# Varying an antibody Fv against a Pseudochrobactrum Lrp regulator

The target is a DNA-binding Lrp family transcriptional regulator from Pseudochrobactrum.

Target sequence: MKPVFLQIQCKPGTTYDVAKTLYEREIASELYSTSGEYDLLAKIYIQEGDDIGKFINDNVHDIPHIIRSLTTLTFKAF

Starting Fv, with heavy (HC) and light (LC) chains each numbered sequentially: VH: QVQLVQSGAEVKKPGASVKVSCKASGYTFTIGSIHWVRQAPGQGLEWMGRIIVFSNLRKYAPRLQDRVTMTRDTSTSTVYMELSSLRSEDTAVYYCARGGSSREGYWGQGTTVTVSS VL: DVVMTQSPLSLPVTLGQPASISCKSSQSLVFFERGNALNWFQQRPGQSPRRLIYWASDRSSGVPDRFSGSGSGTDFTLKISRVEAEDVGVYYCMQHLQSPFTFGQGTRLEIK

A model of the two together, with the target as the first chain:
């Protein structure tokens, strides 16, 4: 089982509401507020063979106020 | 309509194991988590742990982590809680509850587990 | 573990009068600097618990507006503005900021 990192950009003033919904859905094992182009960073564990694009679309992108997200796959932890 | 339907009451002897099921319906099963909470007779509520359905990630209360196992079957929308090495103090009503919903807190009807000699 | 302490543990109330239940946590429950990871549950006699309040102050769907939650950090209050007969039961606070999630001892509300 490998982590995937998701960076999420939220509409201005909505980051807390988006974070609260992600927290309540328990999608992410870790969730952080961040500086820069994105507002949130989520660490998500996905089983090998799962359709990551479908997971994000079904479980994340129906949350109100998300402008966009960037998914980063991982290969190995050091 | 969201429902969590649990398996029936069980009577067990000390040292045995019990496996309680919780079948979910009325929502996308893979969004969120299922929590297990138990209540001994006349006592308060004790959180046992939870399983994140999509990722299969589990977190257990430290008091129970050596004896509790939570699993799920996405094809039947069912979560299982198994408690091993049963003791008389494990006599309780066991509830499953939906986590991950922002506005709804749905609980199963409860499963009575009685541990007696 | 975060210890949740409720008071009073027994609360006899006259019908139509207000009721107030205190819940204190041994650690701050603040989430992302403004939310509070604190829920309130009601357990009527012989029933499963049901969530009344989440995030300290948000009412769950179908919960009458006579129920309100307030507080932040470590100090939280559940209020019932006018107690009705159906409100008899045990009320629990629960924190969900840190594992293990922990409940208060419960407050038994009875009509006197």
């Amino acid at each position: 089982m490998k982590p995937v990192f998701l960076q999420i950009q939220c509409k201005p003033g909505t980051t807390y509401d988006v974070a609260k919904t992600l927290y309540e859905r328990e999608i992410a094992s870790e969730l952080y507020s961040t500086s820069g182009e994105y507002d949130l960073l989520a660490k998500i564990y996905i089983q090998e063979g799962d359709d990551i694009g479908k997971f994000i679309n079904d479980n994340v992108h129906d949350i109100p106020h998300i402008i966009r997200s960037l998914t980063t796959l991982t290969f190995k932890a050091f | 309509q969201v429902q969590l339907v649990q398996s029936g009451a069980e009577v067990k002897k000390p040292g045995a194991s019990v496996k309680v099921s919780c079948k979910a319906s009325g929502y996308t099963f893979t969004i969120g988590s299922i929590h297990w909470v138990r209540q001994a007779p006349g006592q308060g509520l004790e959180w046992m742990g939870r399983i994140i359905v999509f990722s299969n990630l589990r977190k257990y209360a430290p008091r129970l982590q050596d004896r509790v196992t939570m699993t799920r079957d996405t094809s039947t929308s069912t979560v299982y809680m198994e408690l091993s090495s049963l003791r008389s103090e494990d006599t309780a009503v066991y509830y499953c509850a939906r986590g991950g919903s922002s506005r709804e807190g749905y609980w199963g009807q409860g499963t009575t587990v009685t541990v007696s000699s | 573990d975060v210890v949740m302490t409720q008071s009073p543990l027994s609360l006899p109330v006259t019908l139509g009068q207000p009721a107030s239940i205190s819940c204190k946590s041994s650690q701050s429950l603040v989430f992302f600097e403004r939310g509070n990871a604190l829920n309130w549950f009601q357990q009527r006699p012989g029933q499963s618990p049901r969530r009344l309040i989440y995030w300290a102050s948000d009412r769950s769907s179908g919960v009458p507006d006579r129920f309100s939650g307030s507080g932040s950090g470590t100090d939280f209050t559940l209020k019932i503005s006018r107690v009705e007969a159906e409100d008899v039961g045990v009320y629990y606070c629960m924190q969900h900021l840190q594992s293990p999630f922990t409940f208060g001892q419960g407050t038994r509300l009875e009509i006197k």

Every structure and effect on binding described here comes from computation rather than experiment.

## Trial 1

Problem: What does shortening an acidic CDR-H3 side chain with HC E104D do?

Solution: The mutation is predicted to be harmless but no help, so the start remains the incumbent. Neither glutamate nor aspartate makes lasting contact with the target.

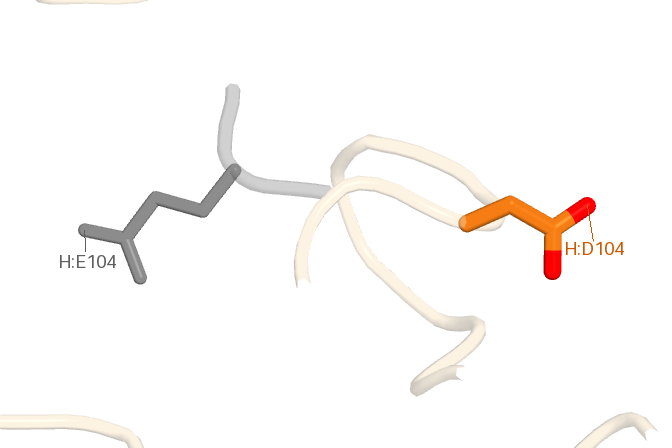
HC E104D, with the old side chain gray and the new orange; target residues, blue in other close-ups, are too distant to be drawn. Here and below, any dashes link polar atoms that lie close in one sampled model; a bond that most other predictions lack is treated as absent in the text.

## Trial 2

Problem: How does HC G100L, which gives a CDR-H3 glycine a hydrophobic side chain, fare?

Solution: It is predicted to bind far better and becomes the incumbent. HC Gly100 forms a backbone-to-backbone hydrogen bond with target Glu24, whereas leucine only grazes target Glu26.

Nearby, HC Ser33 moves its hydrogen bond from that glutamate's side chain to its backbone, and HC Arg50 loses its salt bridge to it. HC Ile52 settles against target Ile27, and HC Ser101 against target Tyr23. The gain probably reflects this reseating more than leucine's own contact.

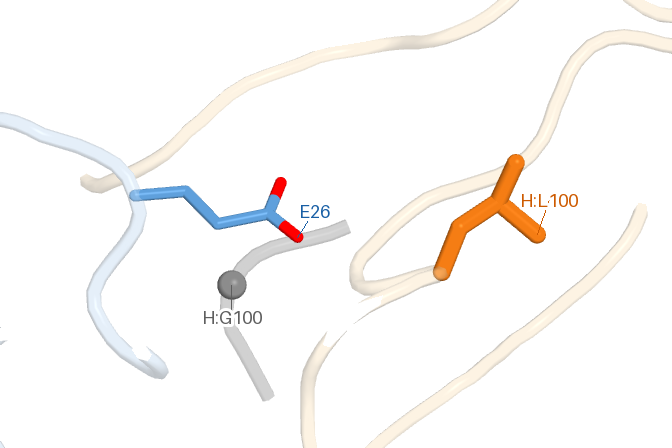
HC G100L beside target Glu26.

## Trial 3

Problem: Does exchanging one positive residue for another in CDR-L1, LC R34K, matter?

Solution: The predicted effect is neutral, and the incumbent stays. Both long side chains rest against target Tyr16.

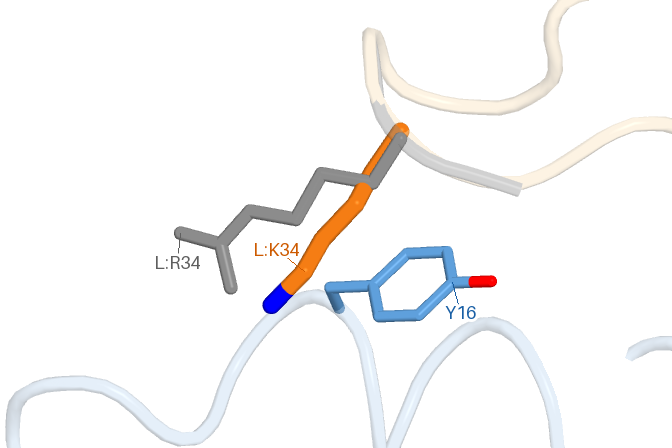
LC R34K beside target Tyr16.

## Trial 4

Problem: What happens with HC G99P/LC R34S, in CDR-H3 and CDR-L1?

Solution: The pair is predicted to be harmful and is dropped. Proline loses glycine's faint contact with target Glu26, and serine hardly reaches target Tyr16, where arginine packs. HC Ser101 also loses its backbone hydrogen bond to target Glu26, and HC Arg103 its salt bridge to target Glu24. Proline may distort the loop, but either mutation could be responsible.

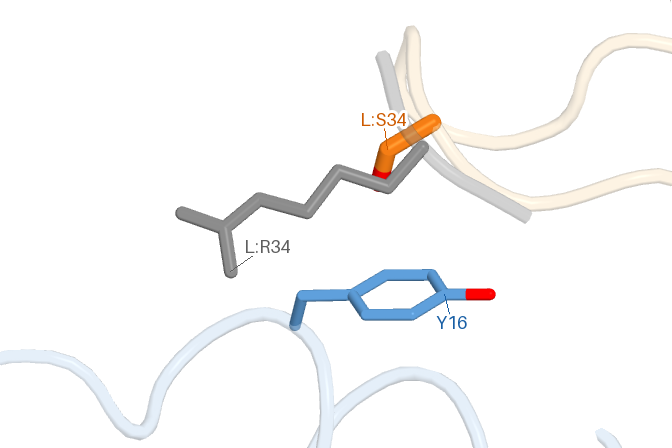
LC R34S with target Tyr16.

## Trial 5

Problem: What comes of moving a side-chain branch in CDR-H2 with HC I52L?

Solution: This variant is expected to be a much weaker binder and is set aside. Isoleucine lies against target Ile27, while leucine meets target Glu26 instead. HC Ser33 stops packing on that glutamate and bonds to its side chain instead of its backbone, and the backbone bond from HC Ser101 goes too. Shape seems to matter here beyond hydrophobicity.

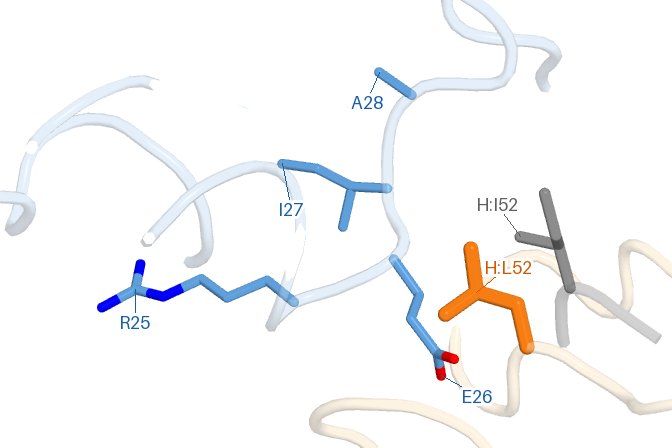
HC I52L with target Arg25, Glu26, Ile27 and Ala28.

## Trial 6

Problem: What if glycines in CDR-H1 and CDR-L1 are replaced through HC G32N/LC G35W?

Solution: The predicted effect is strongly negative, so both glycines stay. HC Gly32 lightly touches target Arg25, Glu26 and Ile27, while asparagine brushes target Glu24 and Arg25. LC Gly35 bonds through its backbone to target Tyr16; tryptophan instead bonds to that tyrosine's backbone and leans on target Asp17 and Lys20.

Meanwhile, HC Ile52 leaves target Ile27, and the backbone-mediated bonds linking HC Ser33 and Ser101 to target Glu26 disappear. The added packing apparently cannot compensate.

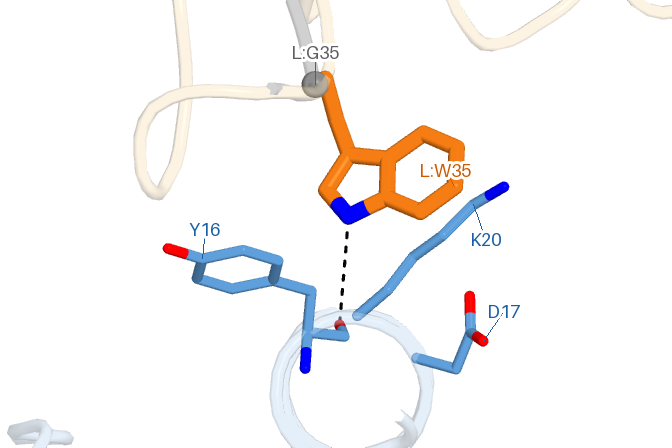
LC G35W with target Tyr16, Asp17 and Lys20.

## Trial 7

Problem: How does a positive charge in CDR-H1, from HC S33K, affect the design?

Solution: The variant is a far poorer predicted binder and is not kept. Lysine still lies against target Glu26 but lacks serine's bond to its backbone. HC His35 and Ser101 also lose hydrogen bonds to that glutamate, and HC Ile52 parts from target Ile27. Despite its complementary charge, lysine is probably too large.

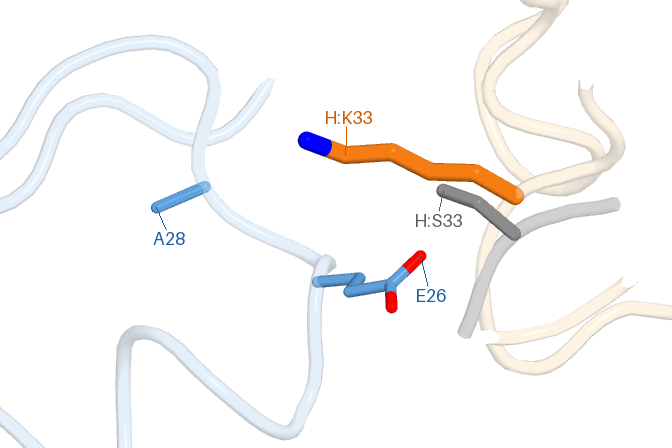
HC S33K with target Glu26 and Ala28.

## Trial 8

Problem: What follows when HC F54M swaps a CDR-H2 ring for a flexible chain?

Solution: The design is predicted to bind far worse, and phenylalanine stays. Its ring spans target Ile46, Asp50 and Phe55, of which methionine retains only Phe55. HC Ile52 and Leu57 lose their packing on target Ile27 and Met1 respectively, suggesting that the broad ring steadies the whole loop.

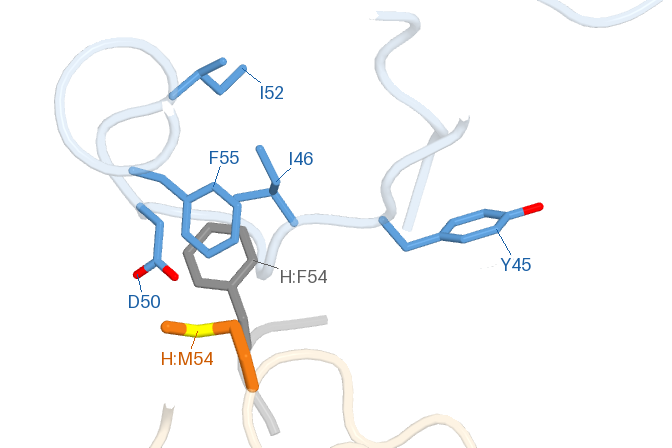
HC F54M among the target's Tyr45, Ile46, Asp50, Ile52 and Phe55.

## Trial 9

Problem: What does HC L57M/LC W55Q, altering the second CDR of each chain, do?

Solution: The combination is predicted to be very harmful, leaving the incumbent in place. Methionine, like leucine, sits against target Met1 and Tyr45. LC Trp55 covers target Lys20, Tyr23 and Glu24 and hydrogen-bonds to the last, whereas glutamine offers just a bond to Lys20. The salt bridge from HC Arg103 to target Glu24 also breaks. The missing ring is the likelier cause, though it is not tested alone.

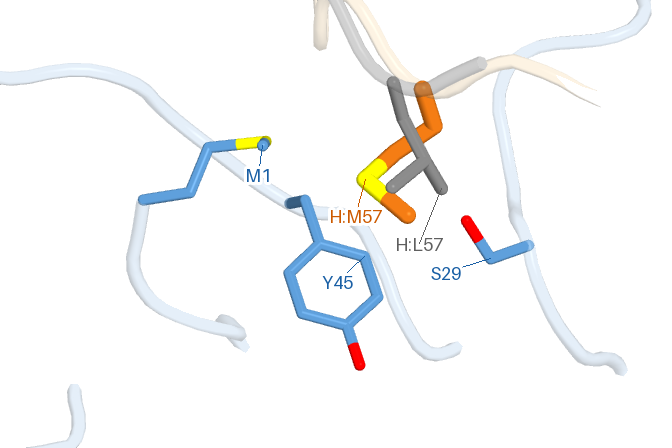
HC L57M with target Met1, Ser29 and Tyr45.

## Trial 10

Problem: How does a polar ring in CDR-H1, HC S33H, compare with serine?

Solution: A much weaker binder is expected, so serine remains. Histidine keeps the bond to the backbone of target Glu26 and adds one to its side chain. However, HC Ser101 loses its backbone bond to that glutamate, and HC Ile52 comes off target Ile27. As with lysine, bulk seems to displace the neighbours.

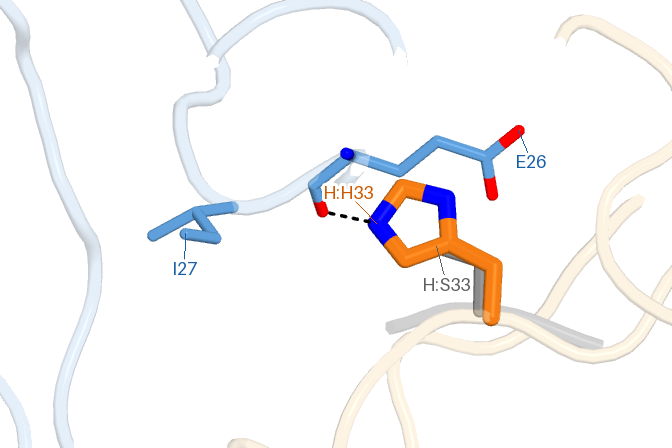
HC S33H with target Glu26 and Ile27.

## Trial 11

Problem: What is the effect of HC N56G/LC S99L, in CDR-H2 and CDR-L3?

Solution: The pair is predicted to be helpful and joins HC G100L in the incumbent. HC Asn56 skims target Met1 and Gln47, and glycine only Met1. Target Gln47 gains a hydrogen bond with the HC Ser55 backbone while losing one with HC Arg72. LC position 99 makes no persistent target contact in either form. Glycine may let its loop turn more comfortably, but neither mutation can be credited alone.

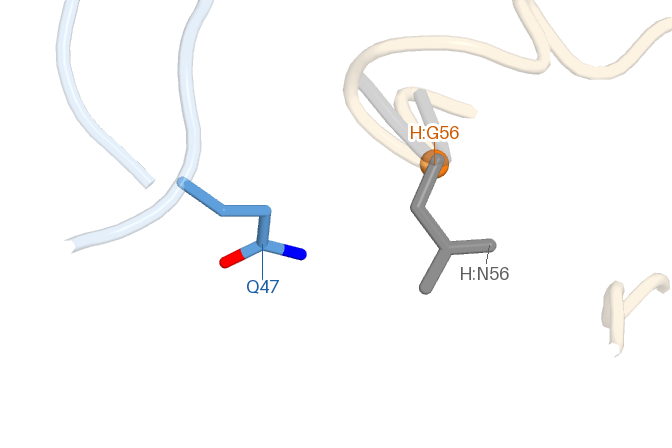
HC N56G near target Gln47.

## Trial 12

Problem: Does the choice of basic residue in CDR-H3, changed by HC R103K, make a difference?

Solution: The variant is predicted to bind about equally well, and the incumbent stands. Arginine forms a salt bridge with target Glu24 but sits near the positive target Lys20. Lysine scarcely contacts Glu24, so lost attraction and relieved repulsion may cancel.

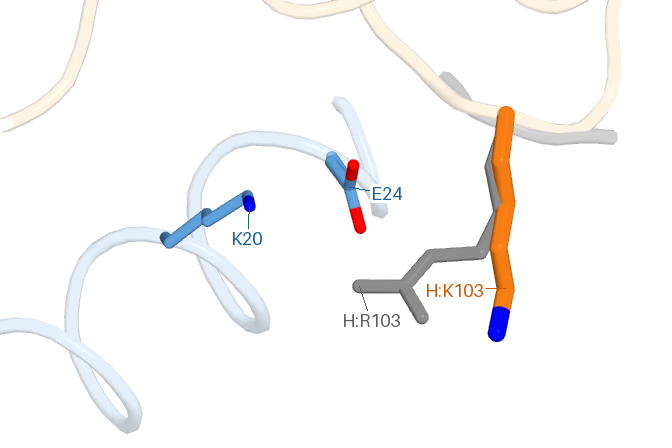
HC R103K with target Lys20 and Glu24.

## Trial 13

Problem: How does LC R34L/W55N, spanning CDR-L1 and CDR-L2, turn out?

Solution: It makes a far poorer predicted binder and is discarded. Leucine rests on target Lys20 rather than arginine's partner, Tyr16, which LC Phe31 also leaves. Asparagine keeps none of tryptophan's contacts with target Lys20, Tyr23 and Glu24, although LC Tyr54 gains a bond to that glutamate. Suspicion again falls on removing LC Trp55, still without isolating it.

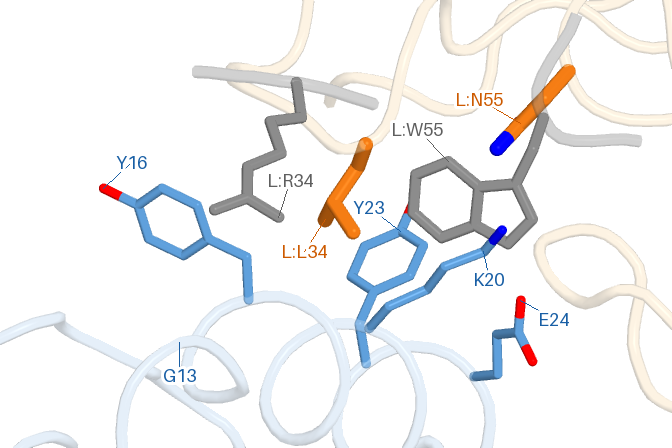
LC R34L/W55N with target Gly13, Tyr16, Lys20, Tyr23 and Glu24.

## Trial 14

Problem: What about a smaller, polar branched residue in CDR-H2, HC I52T?

Solution: The predicted effect is negative, and isoleucine stays. In the incumbent it nestles against target Ile27 and Ser29, whereas threonine merely grazes target Glu26. HC Arg50 regains its salt bridge to that glutamate, but HC Ser55 loses its bond to target Gln47. Taken with the leucine result, this suggests that both isoleucine's shape and its nonpolar bulk count.

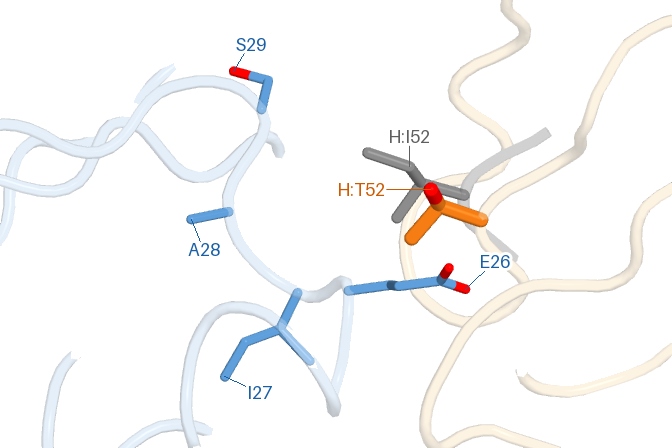
HC I52T with target Glu26, Ile27, Ala28 and Ser29.

## Trial 15

Problem: What happens when HC I31K makes a hydrophobic CDR-H1 position charged?

Solution: The result is a better predicted binder and becomes the incumbent. Lysine preserves isoleucine's packing against target Asn59 and adds a hydrogen bond to the backbone of target Asp58. Its long stem and polar tip plausibly suit this polar patch.

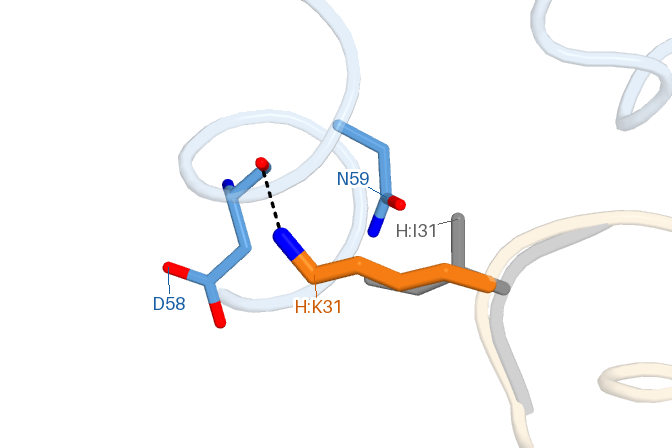
HC I31K with target Asp58 and Asn59.

## The resulting design

The overall best carries HC I31K/N56G/G100L and LC S99L. It is predicted to bind far better than the start, with a confidently modelled interface.

Final sequences: VH: QVQLVQSGAEVKKPGASVKVSCKASGYTFTKGSIHWVRQAPGQGLEWMGRIIVFSGLRKYAPRLQDRVTMTRDTSTSTVYMELSSLRSEDTAVYYCARGLSSREGYWGQGTTVTVSS VL: DVVMTQSPLSLPVTLGQPASISCKSSQSLVFFERGNALNWFQQRPGQSPRRLIYWASDRSSGVPDRFSGSGSGTDFTLKISRVEAEDVGVYYCMQHLQLPFTFGQGTRLEIK

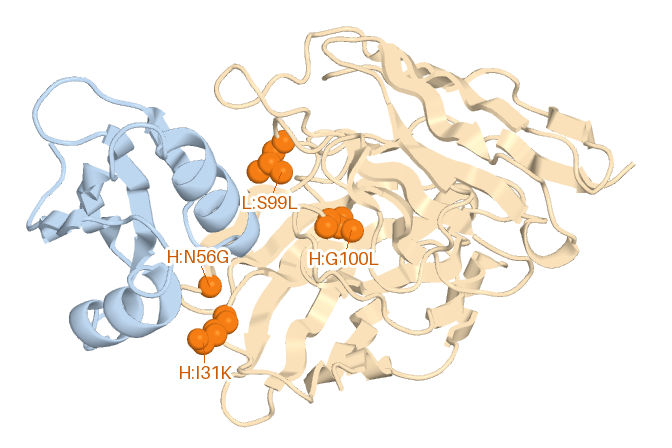
The final complex, with the target pale blue, the binder pale orange and side chains that differ from the start as orange spheres.

## What this target wants

The predictions favor a close fit around target Glu26 and Ile27: a small serine at HC 33, isoleucine at HC 52, leucine over glycine at HC 100, and hydrogen bonds from HC His35 and Ser101. They also favor lysine at HC 31 and, as a pair, HC Gly56 with LC Leu99.

Aromatic rings carry much of the remaining modelled interface. HC Phe54 covers target Ile46 and Phe55, while LC Phe31, Phe32 and Trp55 line the target helix bearing Tyr16 and Tyr23. Conservative swaps appear tolerated at HC 103, HC 104 and LC 34.

The predictions argue against enlarging HC Ser33, reshaping HC Ile52 or removing the HC Phe54 ring. They also disfavor the tested pairs that replace LC Trp55 or the glycines at HC 32, HC 99 and LC 35. A new contact seems a poor trade when it unsettles the fit around target Glu26.